# Shaping a helical minibinder against ribonuclease VapC

VapC is a ribonuclease that serves as the toxin in bacterial toxin–antitoxin systems. The site considered here is a surface formed by several of its helices and the loops between them.

Target sequence: MVVDTSAVIAILWNEPERHPFVAAVQADATRLISAGSALEAAVVVMRRTGPETASRAAAELDAVMNQLGLAIEPVTAAQAGIAREAYRRYGKGCHRAGLNFGDCLAYALAKDSDEPLLFKGGDFALTDVIPVPVKPGTMP

The starting binder has 65 residues and two helices: MSEEEREEMRKKVREAIEVLREVDDKLYEILNYLRARGAPPEDVLNVSSAHFFVLFAIHELNKML

The predicted pose of the binder on its target:
């Protein structure tokens, strides 16, 4: 699977989706995250904790991604092409899916690796990405 | 509010931040302990979330200084 920023943040912030997301990650032998999504997650946690503690917050994010066994994948030229086409088809202002910059990078890794995507929210559900199946009963 | 009242408020806020930094250091010690022992993922994630919430609280209080 590929793990989107939204799923990493749901796990870190103990959102209702944490338990089913961790279970889904643990059940898959392939566990990828785009370098773009890893940076986006770091920006989120550093903004929420502020500049004084940003290094400690980023280090804890790295420890959690390691514990989940996430492999950070580079953003390649091929993925930039896939992400650009994803933005044309599903991007904010072009489609009701409304994918942003970071969404297109997670989408591109999922397409390039032929892997399903783990995400929170409805944006990707309106695209042709294959979602990771998540057990019912704790979804918002 | 007088300058004296504002300075007294900032002193109280700094004291609260120092307590939270001590809690943060303790949570970091707990995380290191749990990870070294291969603790269940749920236990580590609970302490990790508490760690982020303490860092967030420190940040909110720093806005008052």
């Amino acid at each position: 699977m590929v793990v989107d920023t939204s799923a990493v943040i749901a796990i870190l912030w103990n959102e209702p989706e944490r338990h089913p997301f961790v279970a889904a990650v643990q059940a898959d032998a392939t566990r990828l995250i785009s370098a773009g999504s890893a940076l986006e997650a770091a920006v989120v946690v550093m903004r929420r904790t502020g500049p004084e503690t940003a290094s400690r917050a980023a280090a804890e994010l790295d420890a959690v991604m390691n514990q989940l066994g996430l492999a950070i994948e580079p953003v390649t030229a091929a993925q930039a092409g896939i992400a650009r086409e994803a933005y044309r088809r599903y991007g904010k202002g072009c489609h009701r899916a409304g994918l942003n910059f970071g969404d297109c990078l997670a989408y591109a890794l999922a397409k390039d690796s032929d892997e399903p995507l783990l995400f929170k929210g409805g944006d990707f559900a309106l695209t042709d990405v294959i979602p990771v199946p998540v057990k019912p009963g704790t979804m918002p | 509010m007088s300058e004296e009242e504002r300075e007294e408020m900032r002193k109280k806020v700094r004291e609260a931040i120092e307590v939270l930094r001590e809690v943060d250091d303790k949570l970091y010690e707990i995380l290191n302990y749990l990870r070294a022992r291969g603790a269940p993922p749920e236990d580590v994630l609970n302490v990790s979330s508490a760690h982020f919430f303490v860092l967030f609280a420190i940040h909110e209080l720093n806005k008052m200084l």

All structures are computer models of target and binder together, and all outcomes are predictions drawn from them, not measurements. Each step makes one or more substitutions in the binder and is compared with the running best, initially the starting design.

## The binder's two helices

Step 1 changes arginine 21 to alanine, in the first helix: a predicted wash. A long, positive side chain becomes a methyl group, but neither this variant nor the starting design docks convincingly, so there are no reliable contacts to compare.

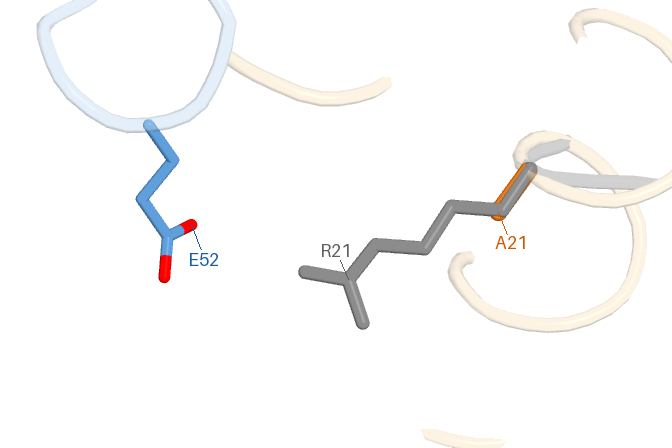
Arginine 21 to alanine near target Glu52, with the old side chain gray, the new one orange and target residues blue. In every panel, a dashed line is a polar contact in that particular model; the text goes by what most predictions agree on, which may be fewer bonds.

Step 2 combines arginine 21 to methionine with two second-helix substitutions, glutamate 42 to aspartate and histidine 59 to tryptophan. Predicted affinity stays about level. Trp59 rests against target Thr49, Gly50 and Pro51, while Met21 grazes target Arg56 and Asp42 grazes target His19. These contacts bring no clear gain, and the starting design stays.

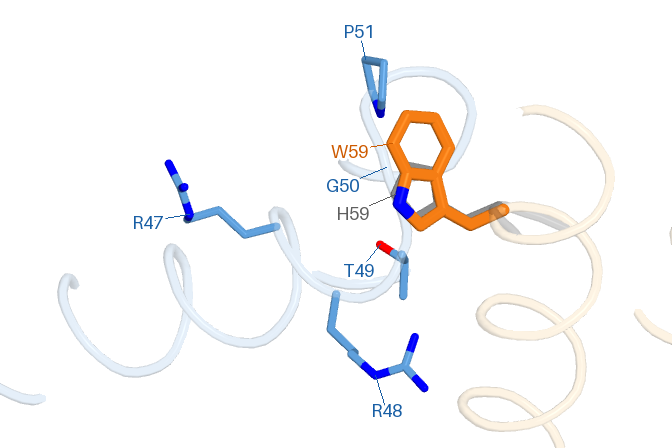
Histidine 59 to tryptophan beside target residues Arg47 through Pro51.

Step 3 tries leucine 45 to lysine, in the second helix. With it, the target is expected to be held more weakly. The docking is uncertain before and after, so contacts cannot explain the loss, though a charge may be unwelcome in place of this hydrophobic side chain.

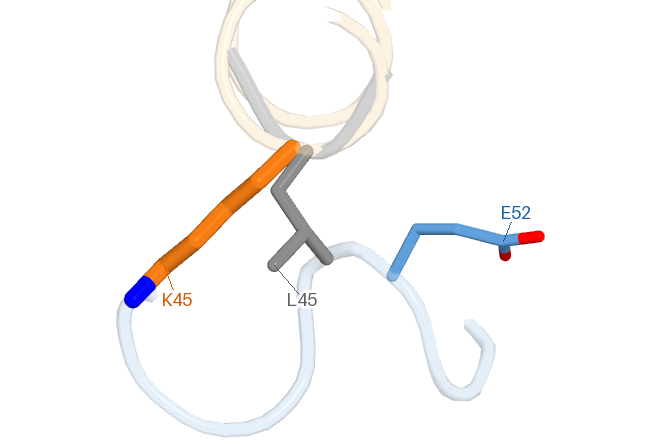
Leucine 45 to lysine near target Glu52, with the old binder superimposed on the new pose.

In step 4, carrying phenylalanine 56 to leucine, the binder forms a modelled interaction that roughly matches that of the running best. One second-helix hydrophobic residue replaces another, and the placement remains unresolved.

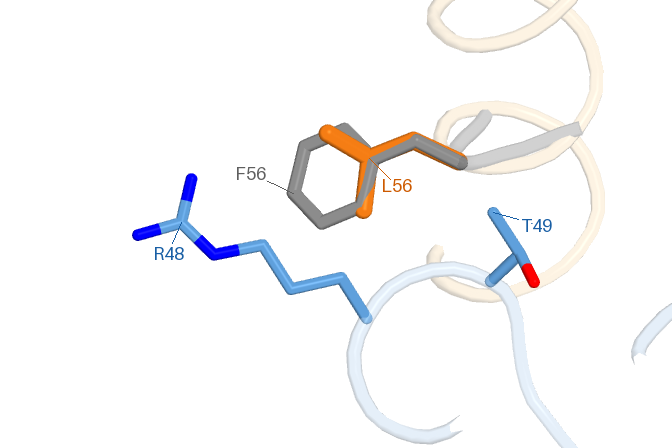
Phenylalanine 56 to leucine near target Arg48 and Thr49.

In step 5, glutamate 42 to lysine, phenylalanine 52 to histidine and phenylalanine 53 to isoleucine together disfavor predicted binding. The second helix undergoes a charge reversal and loses both phenyl rings, but without a trustworthy pose the cause is unclear.

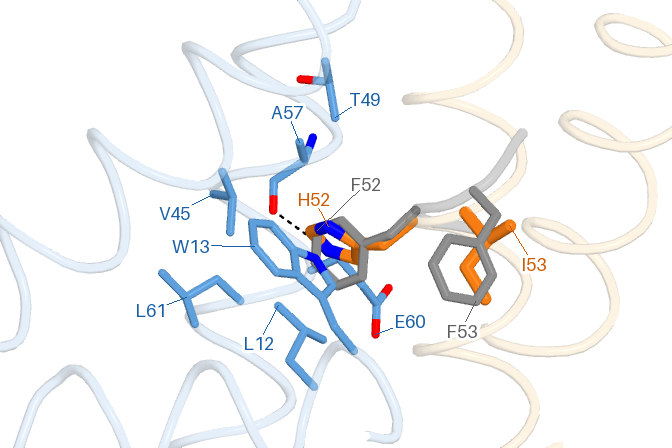
Phenylalanine 52 to histidine and phenylalanine 53 to isoleucine, with target residues including Leu12, Trp13, Val45 and Glu60.

Step 6 changes leucine 55 to tryptophan: a predicted impairment. The bulky ring may be hard to accommodate on the second helix, although the docking is too uncertain to show this. The starting design remains the running best.

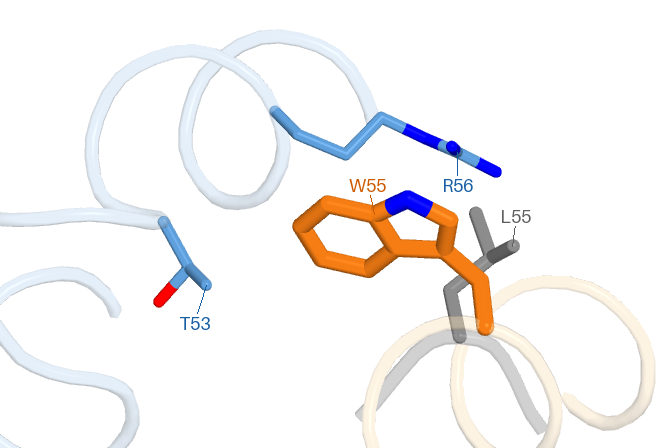
Leucine 55 to tryptophan near target Thr53 and Arg56, with the old binder superimposed on the new pose.

Step 7 pairs phenylalanine 52 to methionine with histidine 59 to asparagine, and predicted affinity rises. The binder now settles into a defined position. Met52 nestles against target Leu12, Trp13, Val45, Ala57 and Glu60, a largely hydrophobic patch that a flexible side chain may fit better than a rigid ring. Asn59 hydrogen-bonds to the backbone of target Arg48 and lies against target Thr49 and Gly50. Neither substitution is tested alone, so the pair shares the credit and is carried forward.

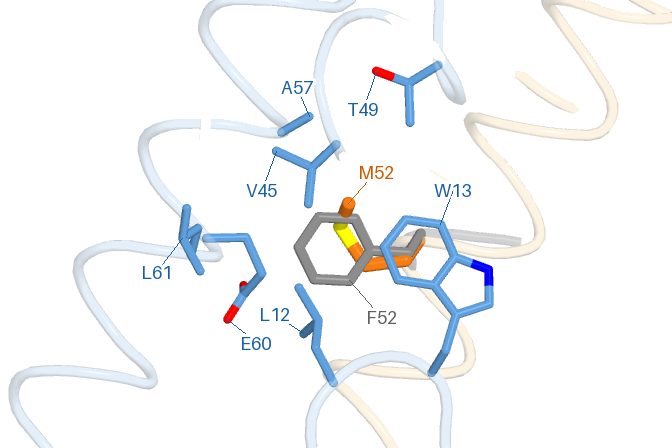
Phenylalanine 52 to methionine, with target residues including Leu12, Trp13, Val45, Ala57 and Glu60.

Step 8 introduces serine 48 to lysine, methionine 52 to isoleucine and isoleucine 58 to histidine. Should these be adopted, the target is predicted to be held far more weakly. Ser48 had hydrogen-bonded to target Glu60, Met52 had occupied the hydrophobic patch, and Ile58 had only brushed target Glu52. The variant no longer docks reliably. Lysine may be too long or isoleucine the wrong shape, but their effects cannot be separated.

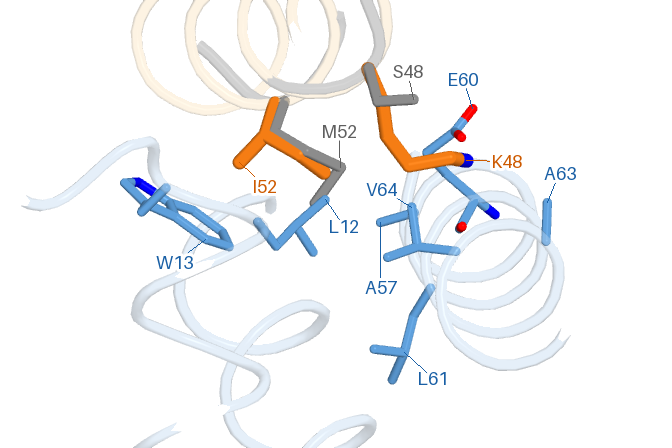
Methionine 52 to isoleucine and serine 48 to lysine, superimposed on the earlier pose near target Leu12, Trp13, Glu60 and Val64.

## The edges of the interface

In step 9, with arginine 21 to phenylalanine and aspartate 24 to glutamate, the computed interaction about matches the running best. Arg21 had formed a salt bridge with target Glu52; Phe21 instead leans on target Glu52, Thr53 and Arg56. Glu24 preserves the salt bridge from Asp24 to target Arg56. This edge appears to tolerate trading a charge pair for packing, and neither substitution is kept.

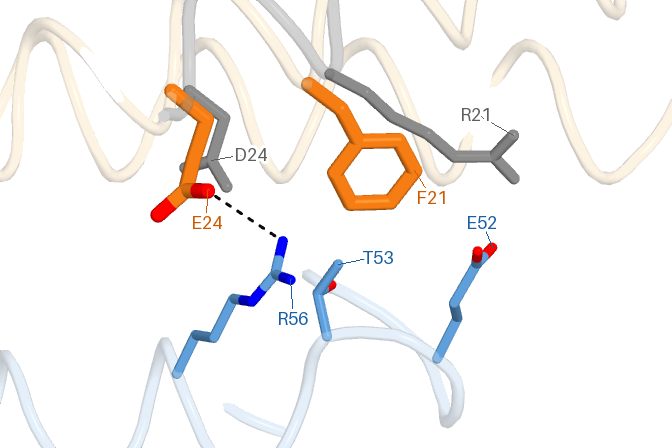
Arginine 21 to phenylalanine and aspartate 24 to glutamate beside target Glu52, Thr53 and Arg56.

In step 10, proline 41 to leucine, near the start of the second helix, favors predicted binding and is kept. The backbone hydrogen bond from Pro41 to target Gln67 gives way to light contact between Leu41 and target Val22, Gln26, Gln67 and Leu68. Binder Arg35 also gains a hydrogen bond to Gln67, although some packing elsewhere is lost. Leucine's reach toward the nonpolar Val22 and Leu68 may help, but such light contact is only a partial explanation.

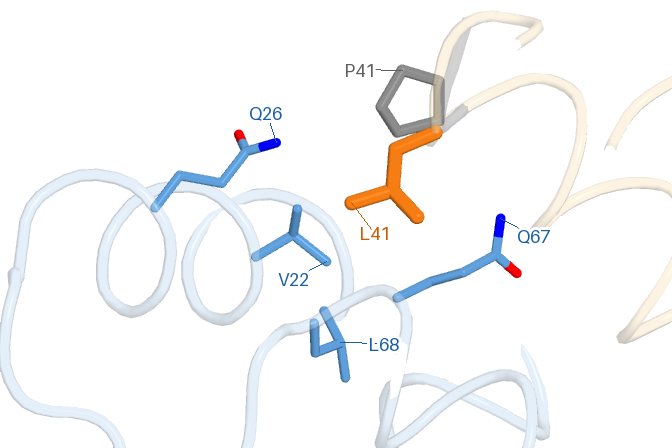
Proline 41 to leucine among target Val22, Gln26, Gln67 and Leu68.

Step 11 changes glutamate 42 to phenylalanine: a probable wash in the models. Glu42 only skims target Arg18 and His19, whereas Phe42 presses against both and against target Val22. The added packing may merely offset losing a negative charge near Arg18. Glu42 stays.

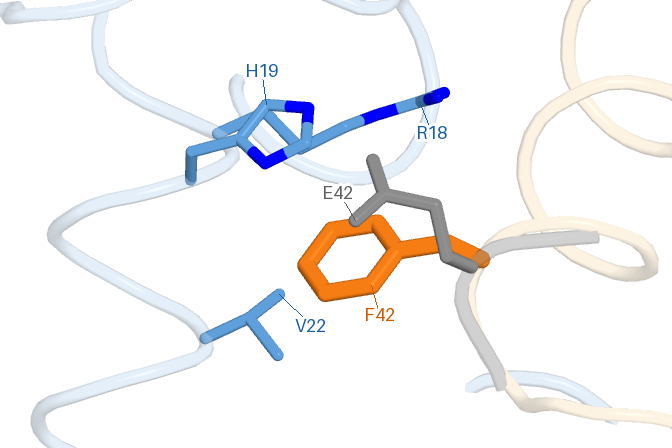
Glutamate 42 to phenylalanine beside target Arg18, His19 and Val22.

Step 12 pairs arginine 21 to valine with asparagine 59 to threonine, and predicted affinity falls. Val21 makes no lasting contact in place of the salt bridge to target Glu52. Thr59 hydrogen-bonds to target Thr53 and the Thr49 backbone, giving up asparagine's bond to the Arg48 backbone. Earlier replacements of Arg21 were tolerated, which casts suspicion on position 59 without isolating it.

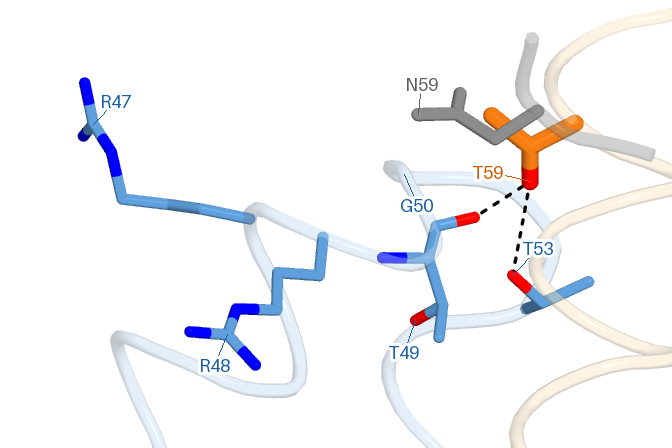
Asparagine 59 to threonine beside target Arg47, Arg48, Thr49, Gly50 and Thr53.

Step 13 tries leucine 41 to histidine, with which the target is expected to be held more weakly. His41 rests on target Gln67 alone, losing leucine's touch on Val22, Gln26 and Leu68, and binder Leu45 loses its backbone hydrogen bond to target Arg18. Like proline, histidine misses the nonpolar neighbors, which may be why Leu41 does better and is retained.

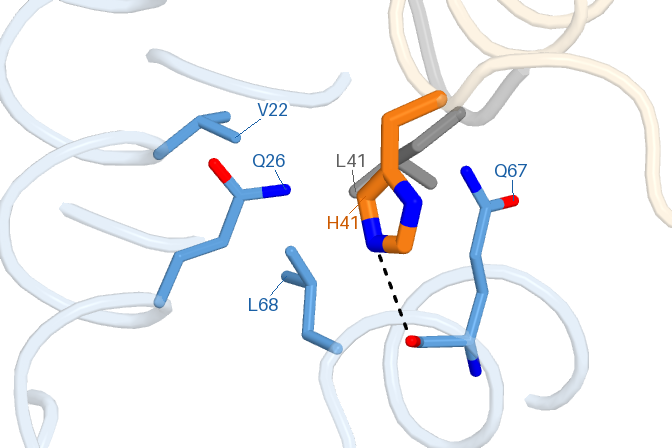
Leucine 41 to histidine among target Val22, Gln26, Gln67 and Leu68.

## The second helix along target Glu60 and Val64

In step 14, carrying histidine 51 to arginine, the binder forms a stronger predicted interaction than the running best. His51 had lain against target Arg56; Arg51 reaches target Glu60 and forms a salt bridge. It also sits near the like charge of Arg56, whose salt bridge to binder Asp25 disappears. The new charge pair, helped by a hydrogen bond from binder Asn62 to target Glu52 and added packing, plausibly outweighs these costs. Arg51 is carried forward.

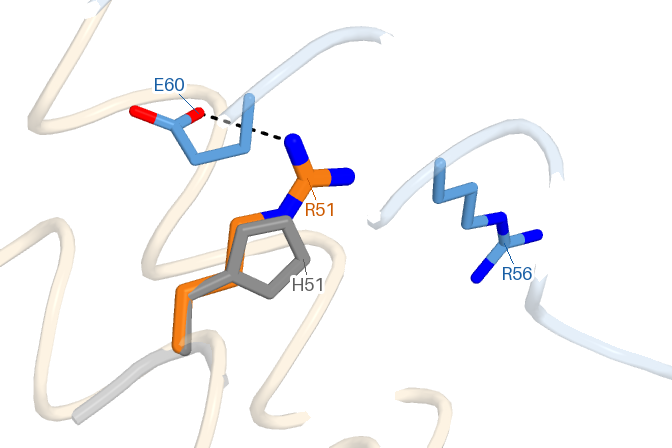
Histidine 51 to arginine beside target Arg56 and Glu60.

In step 15, leucine 45 to asparagine strongly disfavors predicted binding. Leu45 sits against target Ile11, Arg18 and Val64, with a backbone hydrogen bond to Arg18. In the variant the binder docks differently, and Asn45 just grazes target Ala59, Glu60 and Ala63. Together with the lysine result, this suggests that Leu45 is a hydrophobic anchor, and it stays.

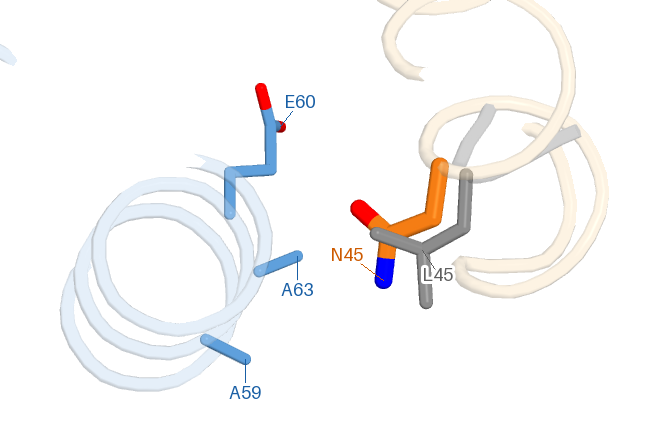
Leucine 45 to asparagine near target Ala59, Glu60 and Ala63, with the old binder superimposed on the new pose.

## Around target Trp13, Arg48 and Thr49

Step 16 combines alanine 36 to glutamate, phenylalanine 53 to lysine and phenylalanine 56 to glutamate: a predicted improvement. Position 36, in the first helix, has no stable target contact either way, and Lys53 lies against target Trp13 as Phe53 did. Phe56 had only packed against target Arg48; Glu56 keeps that contact, adds a salt bridge to it, and both touches and hydrogen-bonds to Trp13. This polar pairing is a plausible source of the gain, though it is not isolated. All three substitutions are kept.

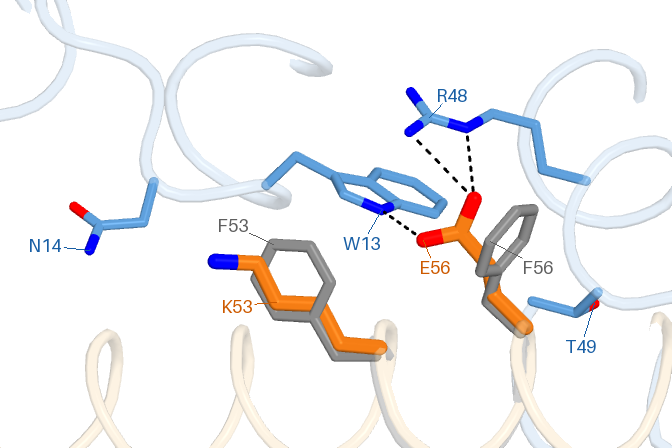
Phenylalanine 56 to glutamate and phenylalanine 53 to lysine beside target Trp13, Asn14, Arg48 and Thr49.

Step 17 pairs glutamate 56 to lysine with isoleucine 58 to leucine, and predicted affinity drops. Lys56 loses the salt bridge and hydrogen bond, keeping only faint contact with target Trp13, Arg48 and Thr49. Position 58 merely shifts its light touch from target Glu52 to Thr53. A positive charge facing Arg48 is the likelier cause, and the pair is discarded.

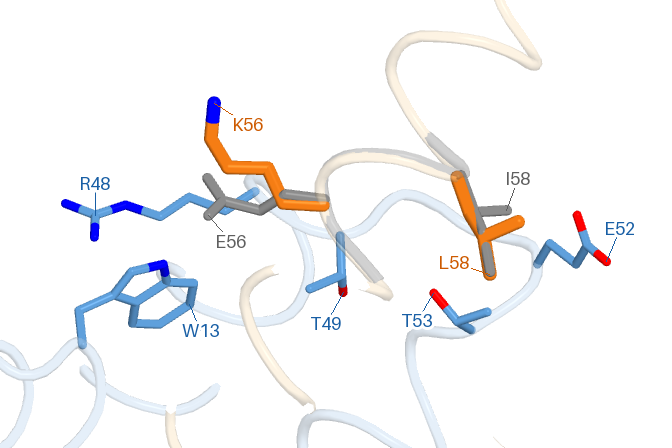
Glutamate 56 to lysine and isoleucine 58 to leucine near target Trp13, Arg48, Thr49, Glu52 and Thr53.

Step 18 introduces leucine 45 to alanine, serine 48 to phenylalanine and leucine 55 to glutamate. With these, the target is predicted to be held far more weakly. The variant shortens the Leu45 anchor, removes the hydroxyl that bonds to target Glu60, and puts a charge where Leu55 packed against target Thr49, Thr53 and Ala57. Reliable docking is lost, and any of the three could be responsible.

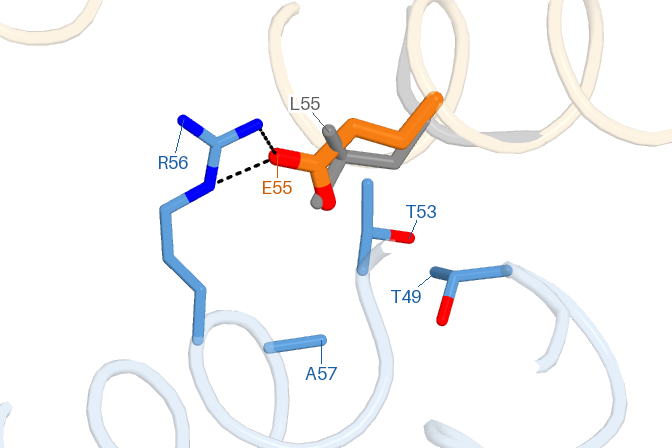
Leucine 55 to glutamate near target Thr49, Thr53, Arg56 and Ala57.

## What the target wants

The overall best is the design from step 16, which also carries the substitutions from steps 7, 10 and 14. It has a confidently modelled interface and far better predicted binding than the start.

Final sequence: MSEEEREEMRKKVREAIEVLREVDDKLYEILNYLRERGAPLEDVLNVSSARMKVLEAINELNKML

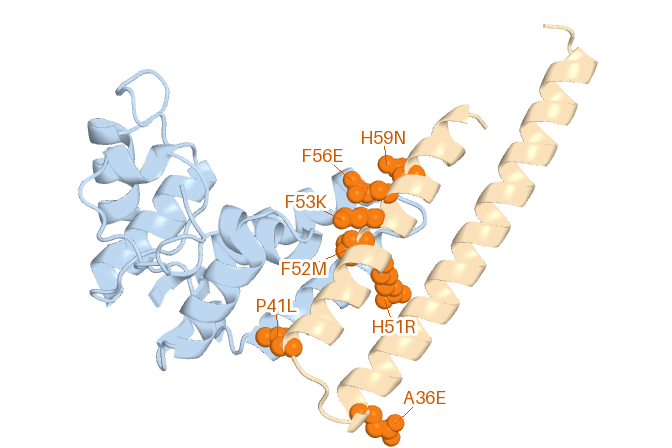
The final complex, with the target pale blue, the binder pale orange and side chains that differ from the start as orange spheres.

The predictions favor a second helix with a hydrophobic core of aliphatic side chains: Leu45 against target Ile11 and Val64, Met52 against target Leu12, Trp13 and Val45, and Leu55 against target Thr49 and Ala57. Leucine also suits position 41, near target Val22 and Leu68.

Around that core they favor matched polar partners: Arg51 and the small Ser48 for target Glu60, Glu56 for target Arg48 and Trp13, and Asn59 for the Arg48 backbone. The first helix adds salt bridges, from Arg21 to target Glu52, Asp24 to target Arg56 and Arg35 to target Glu60, although positions 21 and 42 tolerate some variation.

The models argue against lysine or asparagine at binder position 45, histidine at 41 and tryptophan at 55. Large side chains at 48, a positive charge at 56 and a negative one at 55 also look unfavorable, though each was tried only alongside other substitutions.